Side-chain requirements of a nanobody directed at a P22AR C-terminal domain

The target is a P22AR C-terminal domain-containing protein from Xenorhabdus bovienii, and the sequence used may represent a single domain of it.

Target sequence: MLEGEYIAKEKYSVPKAQQQLSDDELITLCWSWKYLSFCCAYMSDVYPILKAAEHRLAGKFHSMTEDGFRSAREVQSILHRLSADLEPNTFDNSRILRNLRQEFLPLP

The binder is a nanobody (VHH) of 115 residues, with this starting sequence: EVQLVESGGGLVQTGDSLRLSCAASGSPIRIFEGAWFRQAPGKQRELVARVNFDGSTEYADFAKVRFTISRDTAKQTVYLQMSSLRPEDTAVYYCAVDTEDDEYWGQGTQVTVSS

Here is the predicted structure of the unmutated complex.
């Protein structure tokens, strides 16, 4: 293993301040993940109707919801890591962060 | 105005099975994620099982073999099937769900397992 290659990978992979997402950008991405999840869930609700009608889109809806759910899980994992230190500081921010972290509002 | 109603709790003997149910009162509300928690007297509330938005499930270690969480999408009902119950499973069991609009908790249902 060449030392130069190792050093180059290390420098290339080092995050810089200008590469960091702002808190607002992170929250925007979290909401995009949530809406992707909603879209996939509603498409899965519609799929049985399309299948029963033998509609030409039935197979596409099935495959797209499976791919969409997988993508949503992967994005959730990424956003969970990127937002780990982000503190809840608004009503909308608080709920989306709980959803991302698979938490529920504490029982009163 | 949305209220979750839990049912299926009760007094049973060691080795018995119970199925807990959780659904919104009135018209069904689309449940995206659901979970069951339990709390025994003097102990902290703990997760039992979760069903995620994509239908995947997760379980606490004590529940992995004996309990099954599921969701009926037509009825928008979350279930917890409990088998091989033991006295240490005695607790109030709570349902929690996430919907498009908000998060909701049930009132809790008592499960008591006698020797």
């Amino acid at each position: 293993m060449l030392e130069g290659e190792y050093i180059a990978k290390e420098k290339y992979s080092v995050p810089k301040a200008q590469q960091q997402l702002s808190d607002d950008e992170l929250i925007t991405l979290c909401w995009s993940w949530k809406y992707l999840s909603f879209c996939c869930a509603y498409m899965s609700d519609v799929y049985p109707i399309l299948k029963a009608a033998e509609h030409r889109l039935a197979g596409k809806f099935h495959s797209m919801t499976e791919d969409g759910f997988r993508s949503a899980r992967e994005v959730q994992s990424i956003l969970h890591r990127l937002s780990a230190d982000l503190e809840p500081n608004t009503f909308d921010n608080s709920r989306i962060l709980r959803n991302l972290r698979q938490e529920f509002l504490p029982l009163p | 105005e949305v209220q979750l109603v839990e049912s299926g709790g009760g007094l049973v003997q060691t080795g018995d099975s119970l199925r807990l149910s959780c659904a919104a009162s009135g018209s069904p509300i689309r449940i995206f994620e659901g979970a069951w928690f339990r709390q025994a007297p003097g102990k902290q509330r703990e997760l039992v099982a979760r069903v995620n938005f994509d239908g995947s499930t997760e379980y606490a270690d004590f529940a992995k073999v004996r309990f099954t969480i599921s969701r009926d999408t037509a009825k928008q009902t979350v279930y917890l099937q409990m088998s091989s119950l033991r006295p240490e499973d005695t607790a109030v069991y709570y349902c929690a769900v996430d919907t498009e609009d908000d998060e909701y908790w049930g009132q809790g249902t008592q499960v008591t397992v006698s020797s």

Residues are numbered sequentially along each chain, without an antibody numbering scheme. The site on the target is largely helical, taking in residues from Trp33 to Asp45, Phe69 and Arg73, and Arg95 to Asn99, together with a loop from Gln102 to Leu107. The nanobody meets it with all three CDRs and several framework residues. Every structure and effect described here comes from computation, and none from a binding experiment. Each variant is built on, and compared with, the best design so far, called the baseline.

1. Changing Asp101 to Arg in CDR3 leaves predicted binding about the same. Both residues hydrogen-bond to target Arg95 through their backbone, which probably explains why even a reversal of charge is tolerated. The starting design remains the baseline.

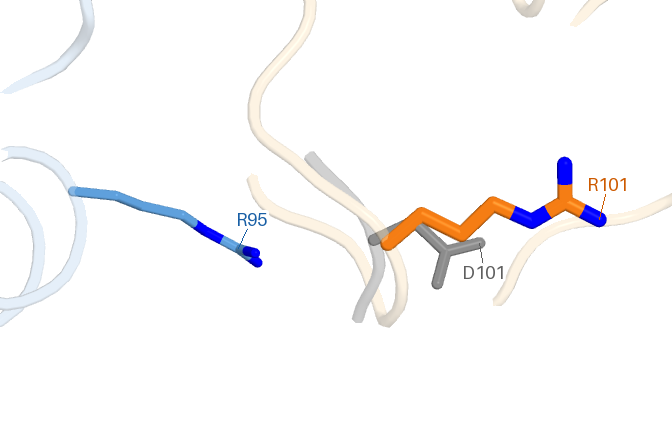
Asp101 to Arg beside target Arg95, with the old side chain in gray, the new one in orange and target residues in blue. Throughout, dashed lines are the polar contacts of just the one model drawn; some don't hold up in repeat predictions, and the text doesn't count them.

2. With the binder's Glu103 changed to Tyr, also in CDR3, predicted binding is weaker. The glutamate forms a salt bridge with target Arg98 and hydrogen bonds with Asn99 and the Leu105 backbone. Tyrosine still bonds to Asn99 and lies against it and Phe104, but gives up Arg98 and Leu105. A neutral ring seems a poor substitute for a carboxylate here, and the edit is dropped.

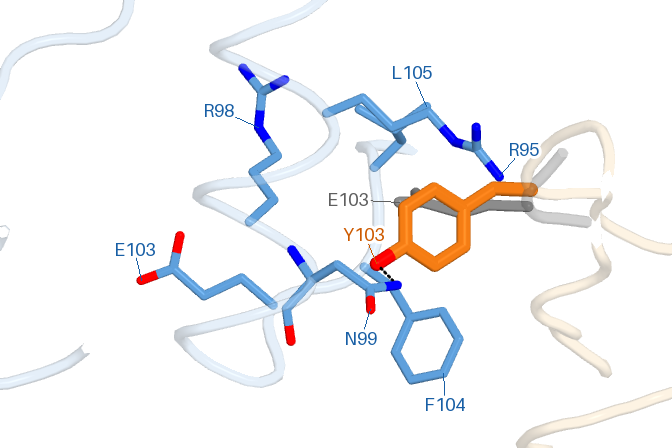
Binder Glu103 to Tyr, with target Arg95, Arg98, Asn99, Phe104 and Leu105.

3. Phe53 to Ile, in CDR2, makes predicted binding stronger. The phenylalanine rests against target Ser37, Phe69, Ala72 and Arg73. Isoleucine keeps Ser37 and Phe69, leaves the other two and picks up Ala41. A compact, branched hydrophobe may fit this helical surface better than a broad ring. This variant becomes the baseline.

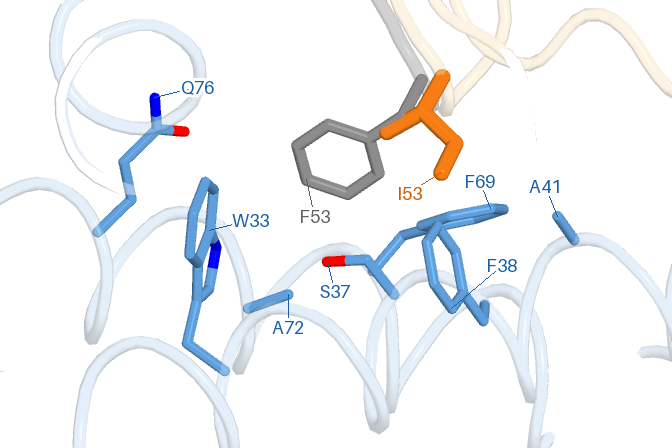
Phe53 to Ile among target Ser37, Phe38, Ala41, Phe69 and Ala72.

4. Glu100 to Val, in CDR3, gives weaker predicted binding. The glutamate hydrogen-bonds to target Tyr42, whereas valine makes nonpolar contact with Phe38 and Tyr42 and a backbone hydrogen bond to Arg95. These gains apparently do not repay the loss of a polar, negatively charged side chain, so Glu100 stays.

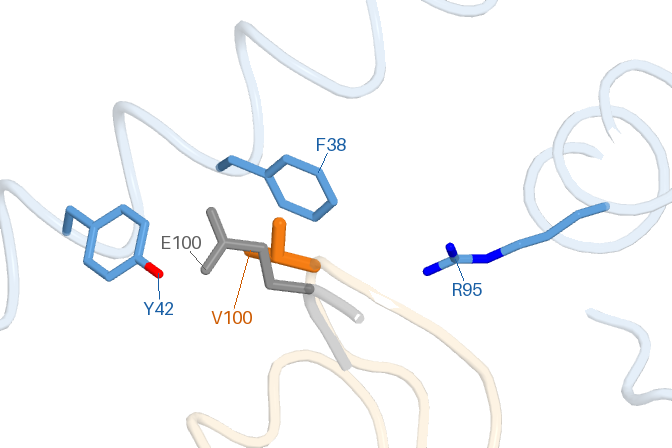
Glu100 to Val, with target Phe38, Tyr42 and Arg95.

5. After Asp102 to Glu in CDR3, predicted binding is essentially unchanged. Either acid only grazes target Arg95, so the extra methylene preserves the charge without finding a new partner. The baseline is retained.

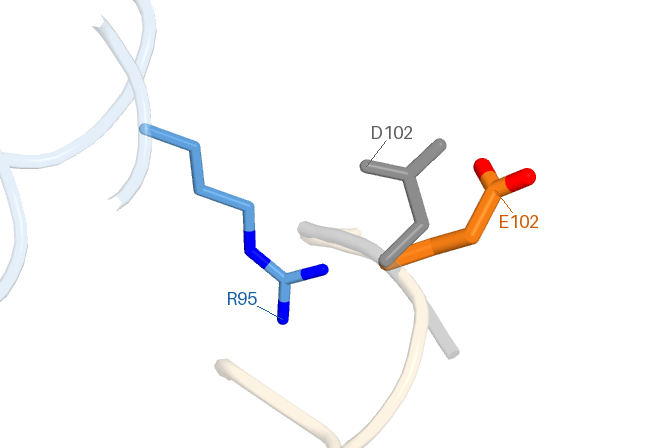
Asp102 to Glu near target Arg95.

6. Arg30 to Ala in CDR1, combined with Asn52 to Asp in CDR2, makes predicted binding far weaker. In the baseline, Arg30 forms a salt bridge with target Asp45, bonds to the Ala41 backbone and leans on Tyr42, while Asn52 hydrogen-bonds to Gln102. The variant cannot be placed reliably on the target, so its contacts are unknown. Losing the charge pair is a plausible cause, but the edits cannot be separated, and both are discarded.

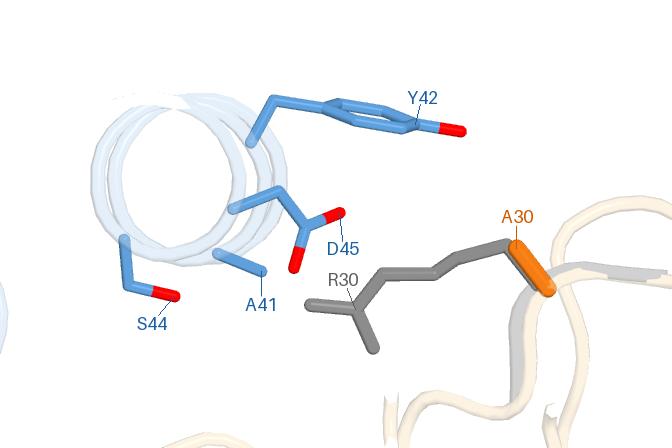
Arg30 to Ala, with the variant laid onto the earlier design's pose, near target Ala41, Tyr42, Ser44 and Asp45.

7. Asp98 to Pro, in CDR3, weakens predicted binding. Salt bridges to target Lys34 and Arg95 give way to a contact with Phe104. Binder Thr99 also loses its backbone hydrogen bond to Arg95, and Arg30 its bond to Ala41. Besides removing a charge, proline restricts the backbone, which may disturb the loop. The edit is not kept.

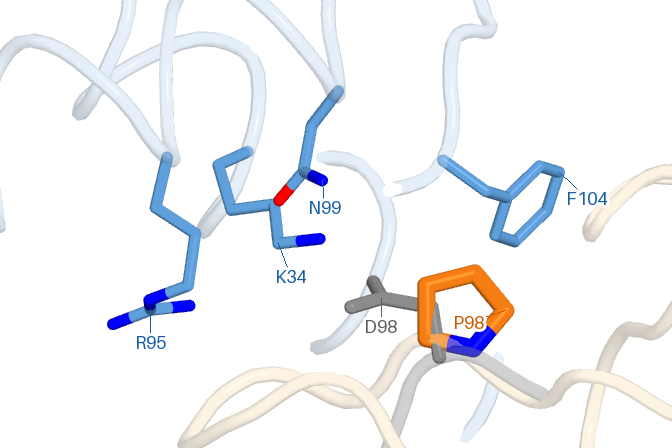
Asp98 to Pro, with target Lys34, Arg95, Asn99 and Phe104.

8. Glu58 to Pro, in CDR2, has no appreciable effect on predicted binding. The glutamate merely brushes target Gln102, and proline has no consistent partner. The position seems too peripheral for this substitution to matter, and the baseline stands.

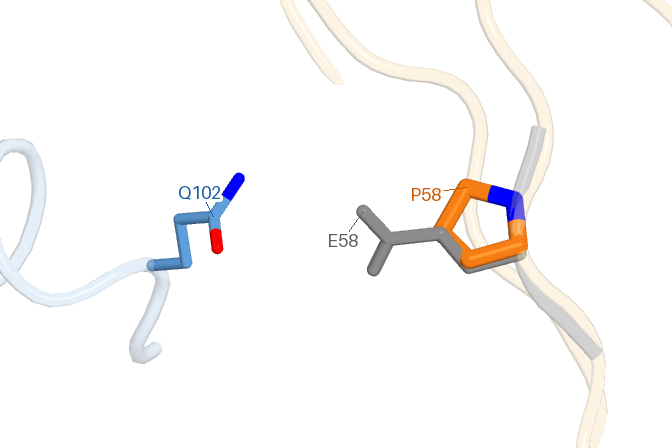
Glu58 to Pro near target Gln102.

9. When Arg30 is changed to Ser in CDR1, predicted binding is weaker. Serine still touches target Tyr42, but the Asp45 salt bridge and the hydrogen bond to the Ala41 backbone disappear. This isolated edit suggests that position 30 needs length and positive charge, as the alanine variant also allows. Arg30 is retained.

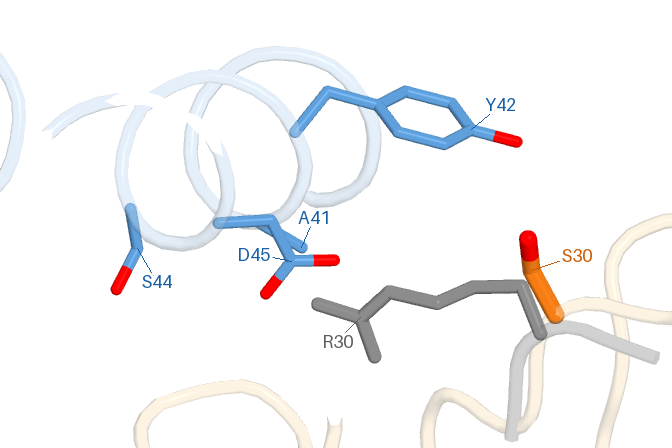
Arg30 to Ser, with target Ala41, Tyr42, Ser44 and Asp45.

10. Arg50 to Thr, in CDR2, yields weaker predicted binding. Arginine lies along target Gln102 and hydrogen-bonds to its backbone, while threonine makes no lasting contact. It is probably too short to reach the target loop, and the edit is set aside.

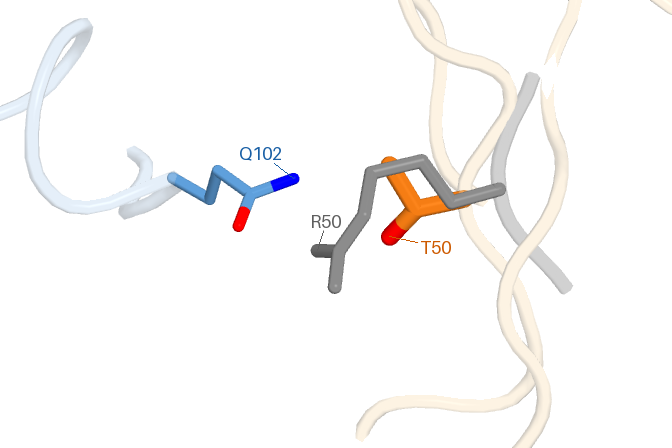
Arg50 to Thr beside target Gln102.

11. Asp98 to Met, in CDR3, leaves predicted binding much as it was. Methionine gives up the salt bridges to target Lys34 and Arg95 and settles against Asn99, while binder Ile53 and Glu100 gain contact with Phe38. The new packing may offset the lost charge pairs. Since proline removes the same salt bridges, its penalty more likely reflects its rigidity or shape. The baseline keeps Asp98.

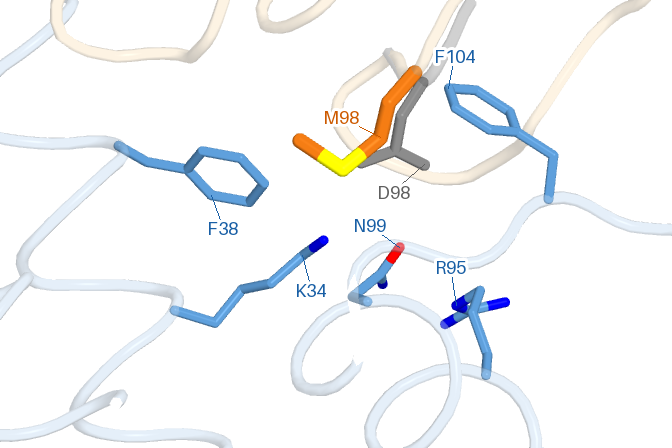
Asp98 to Met, with target Lys34, Phe38, Arg95, Asn99 and Phe104.

12. With Glu33 changed to Met in CDR1, predicted binding is stronger. The glutamate has no stable partner, whereas methionine reaches target Gln102 and Phe104. Its neighbors adjust: binder Phe32 moves from target Ala41 and Tyr42 to Trp33 and Lys34, and Arg30 gains Phe38 while losing its hydrogen bond to Ala41. A flexible hydrophobe plausibly suits the Phe104 ring better than an unpaired charge does. This variant is the new baseline.

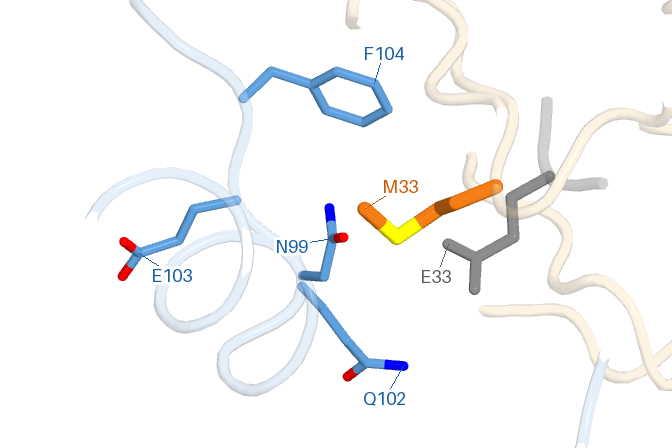
Glu33 to Met, with target Asn99, Gln102, Glu103 and Phe104.

13. Changing the binder's Glu103 to Met in CDR3 makes predicted binding weaker. Methionine preserves the contacts that glutamate now makes with target Phe104 and Leu105, but not the Arg98 salt bridge or the hydrogen bond to the Leu105 backbone. Framework Trp105 also loses touch with target Phe104. As with tyrosine, the missing carboxylate is the likely cost, and the edit is rejected.

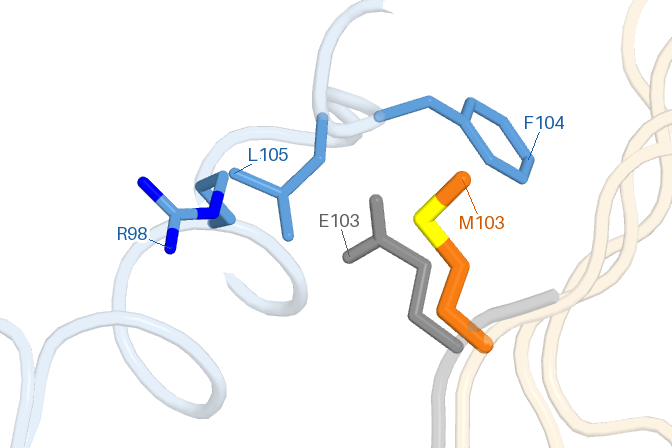
Binder Glu103 to Met, with target Arg98, Phe104 and Leu105.

14. Arg30 to Lys together with Gly34 to Ala, both in CDR1, strengthens predicted binding. Lysine reproduces the arginine's salt bridge to target Asp45 and its contacts with Phe38, Ala41 and Tyr42. Alanine, like glycine, only skims Phe104. The contacts therefore do not explain the gain. Alanine might steady the backbone, but neither edit can be credited alone, and both enter the baseline.

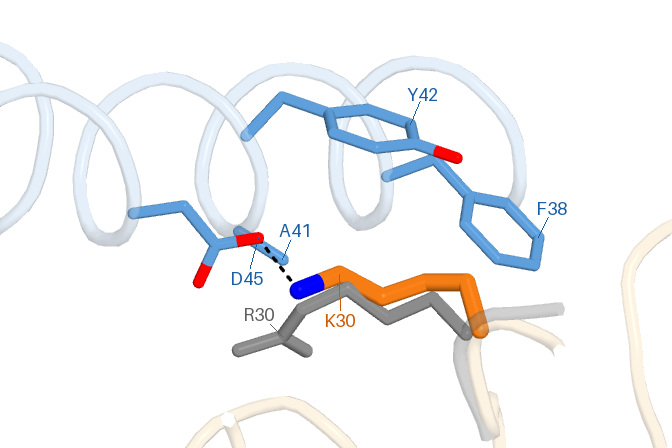
Arg30 to Lys, with target Phe38, Ala41, Tyr42 and Asp45.

15. The binder's Glu103 to Phe, in CDR3, results in weaker predicted binding. The ring sits against target Phe104 and Leu105, but the Arg98 salt bridge and the Leu105 hydrogen bond are lost, as are backbone bonds from binder Thr99 and Glu100. Tyrosine, methionine and phenylalanine all forfeit the same polar interactions at this position, which points to a need for the acid. The glutamate stays.

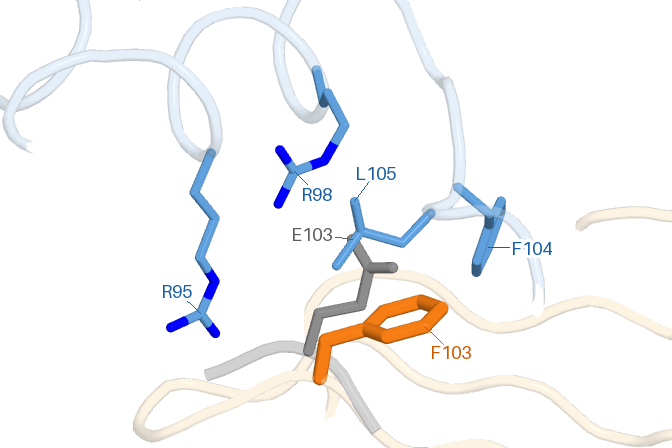
Binder Glu103 to Phe, with target Arg95, Arg98, Phe104 and Leu105.

16. Phe32 to His, in CDR1, leads to weaker predicted binding. Both rings touch target Trp33, Lys34, Phe38 and Asn99. Elsewhere, binder Asn52 gains a hydrogen bond to Gln102, and Glu100 loses its backbone bond to Arg95. With the ring's partners unchanged, the likely explanation is that the smaller, more polar imidazole suits this partly aromatic pocket less well. Phe32 is kept.

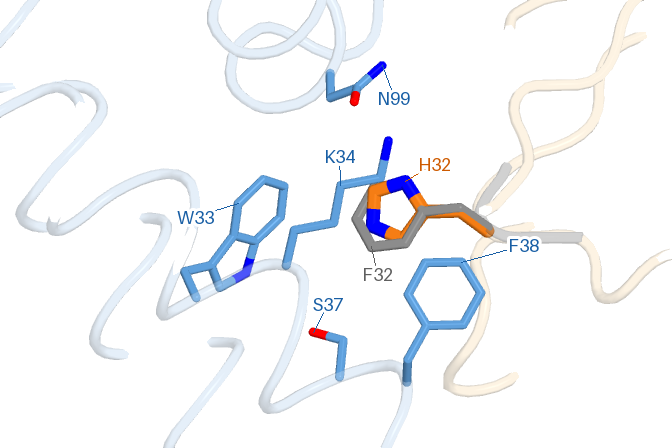
Phe32 to His among target Trp33, Lys34, Ser37, Phe38 and Asn99.

17. Following Val97 to Gln in CDR3, predicted binding is about the same. Neither side chain has more than a marginal contact with target Phe104. Binder Thr99 and Glu100 lose backbone bonds to Lys34 and Arg95, respectively, and Glu100 gains a hydrogen bond to Tyr42, with no evident net effect. The baseline is unchanged.

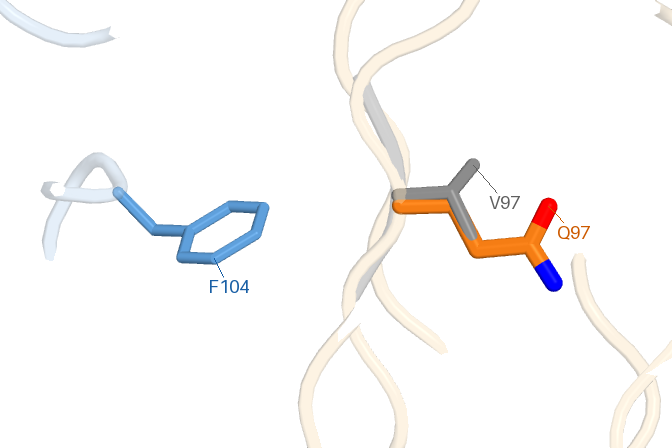
Val97 to Gln near target Phe104.

18. Ala35 to Gly in CDR1, paired with Asp54 to His in CDR2, gives weaker predicted binding. Glycine all but abandons the alanine's contact with target Phe104. Histidine keeps Phe69, adds Trp33 and hydrogen-bonds to Ser37, but touches Arg73 without the aspartate's salt bridge. The lost methyl group, the lost charge or both could be responsible, and neither edit is adopted.

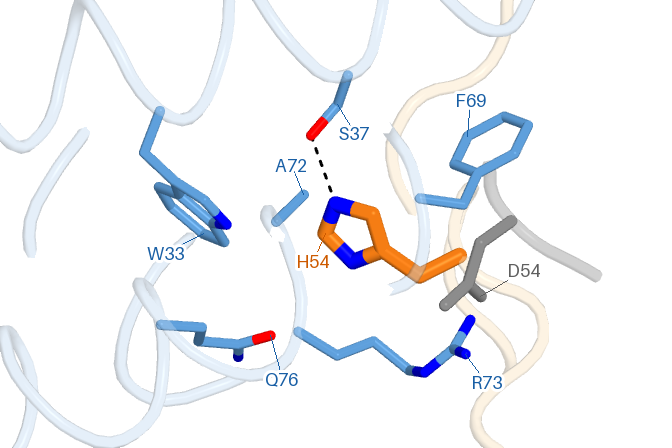
Asp54 to His, with target Trp33, Ser37, Phe69 and Arg73.

19. With Asn52 to Val and Ile53 to Leu, both in CDR2, predicted binding is far weaker. Valine rests against target Gln102, which the asparagine now scarcely reaches. Leucine keeps the isoleucine's contacts with Ser37, Phe38 and Ala41 and adds Phe69. These contacts do not account for the decline. Both variants that replace Asn52 fare very poorly, hinting at a role in shaping the loop, but each carries a second edit. The pair is discarded.

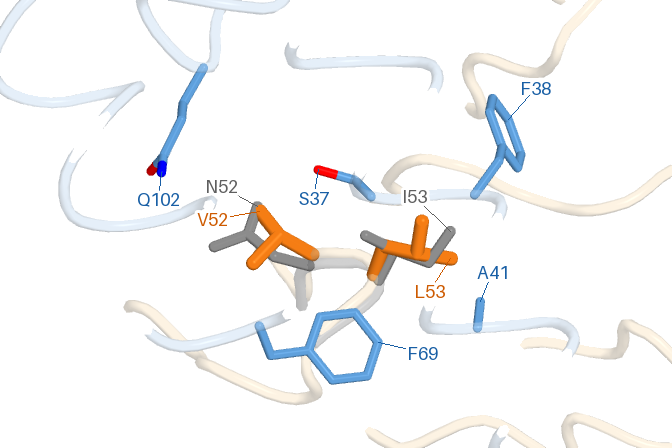
Asn52 to Val and Ile53 to Leu, with target Ser37, Phe38, Ala41, Phe69 and Gln102.

The best design overall is variant 14, which carries Phe53 to Ile, Glu33 to Met, Arg30 to Lys and Gly34 to Ala. Its predicted binding is far stronger than that of the starting design, and its interface is modelled with confidence.

Final sequence: EVQLVESGGGLVQTGDSLRLSCAASGSPIKIFMAAWFRQAPGKQRELVARVNIDGSTEYADFAKVRFTISRDTAKQTVYLQMSSLRPEDTAVYYCAVDTEDDEYWGQGTQVTVSS

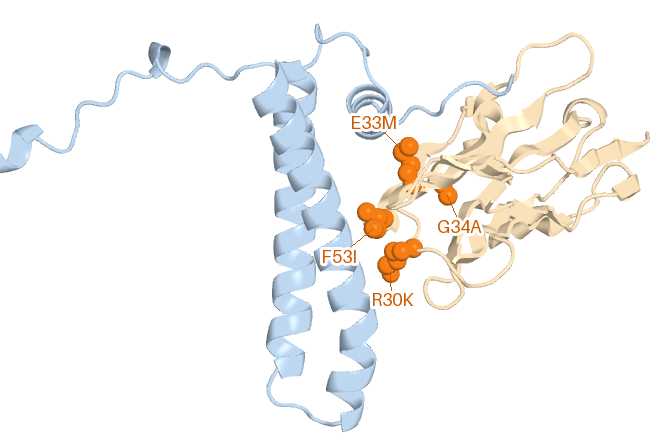
The whole final complex, with the target in pale blue, the binder in pale orange and the side chains that differ from the start as orange spheres.

For this target, the predictions favor hydrophobic packing at two patches. On the helices, binder position 32 prefers phenylalanine to histidine against target Trp33, Lys34 and Phe38, and position 53 prefers isoleucine to phenylalanine against Ser37, Phe38 and Ala41. At the target loop, Phe104 is best met by a nonpolar residue such as methionine at position 33. Binder Ala35, Phe37, Ala96 and Trp105 also surround this ring, while Arg45, Tyr94 and Trp105 cover target Leu107, although none of these is tested alone.

Around these patches, the predictions favor a long, basic residue at position 30 for target Asp45, glutamate at 103 for Arg98 and the Leu105 backbone, and arginine at 50 to reach Gln102. Glutamate at 100 is preferred to valine. On less direct evidence, Asn52 is worth keeping, as is Asp54 opposite target Arg73. Binder positions 58, 97, 101 and 102 tolerate the substitutions tried, and position 98 accepts methionine despite losing its salt bridges. The changes to avoid are short side chains at 30 or 50, proline at 98, and hydrophobic or aromatic replacements for the glutamate at 103, where nonpolar contact does not appear to make up for the lost polar interactions.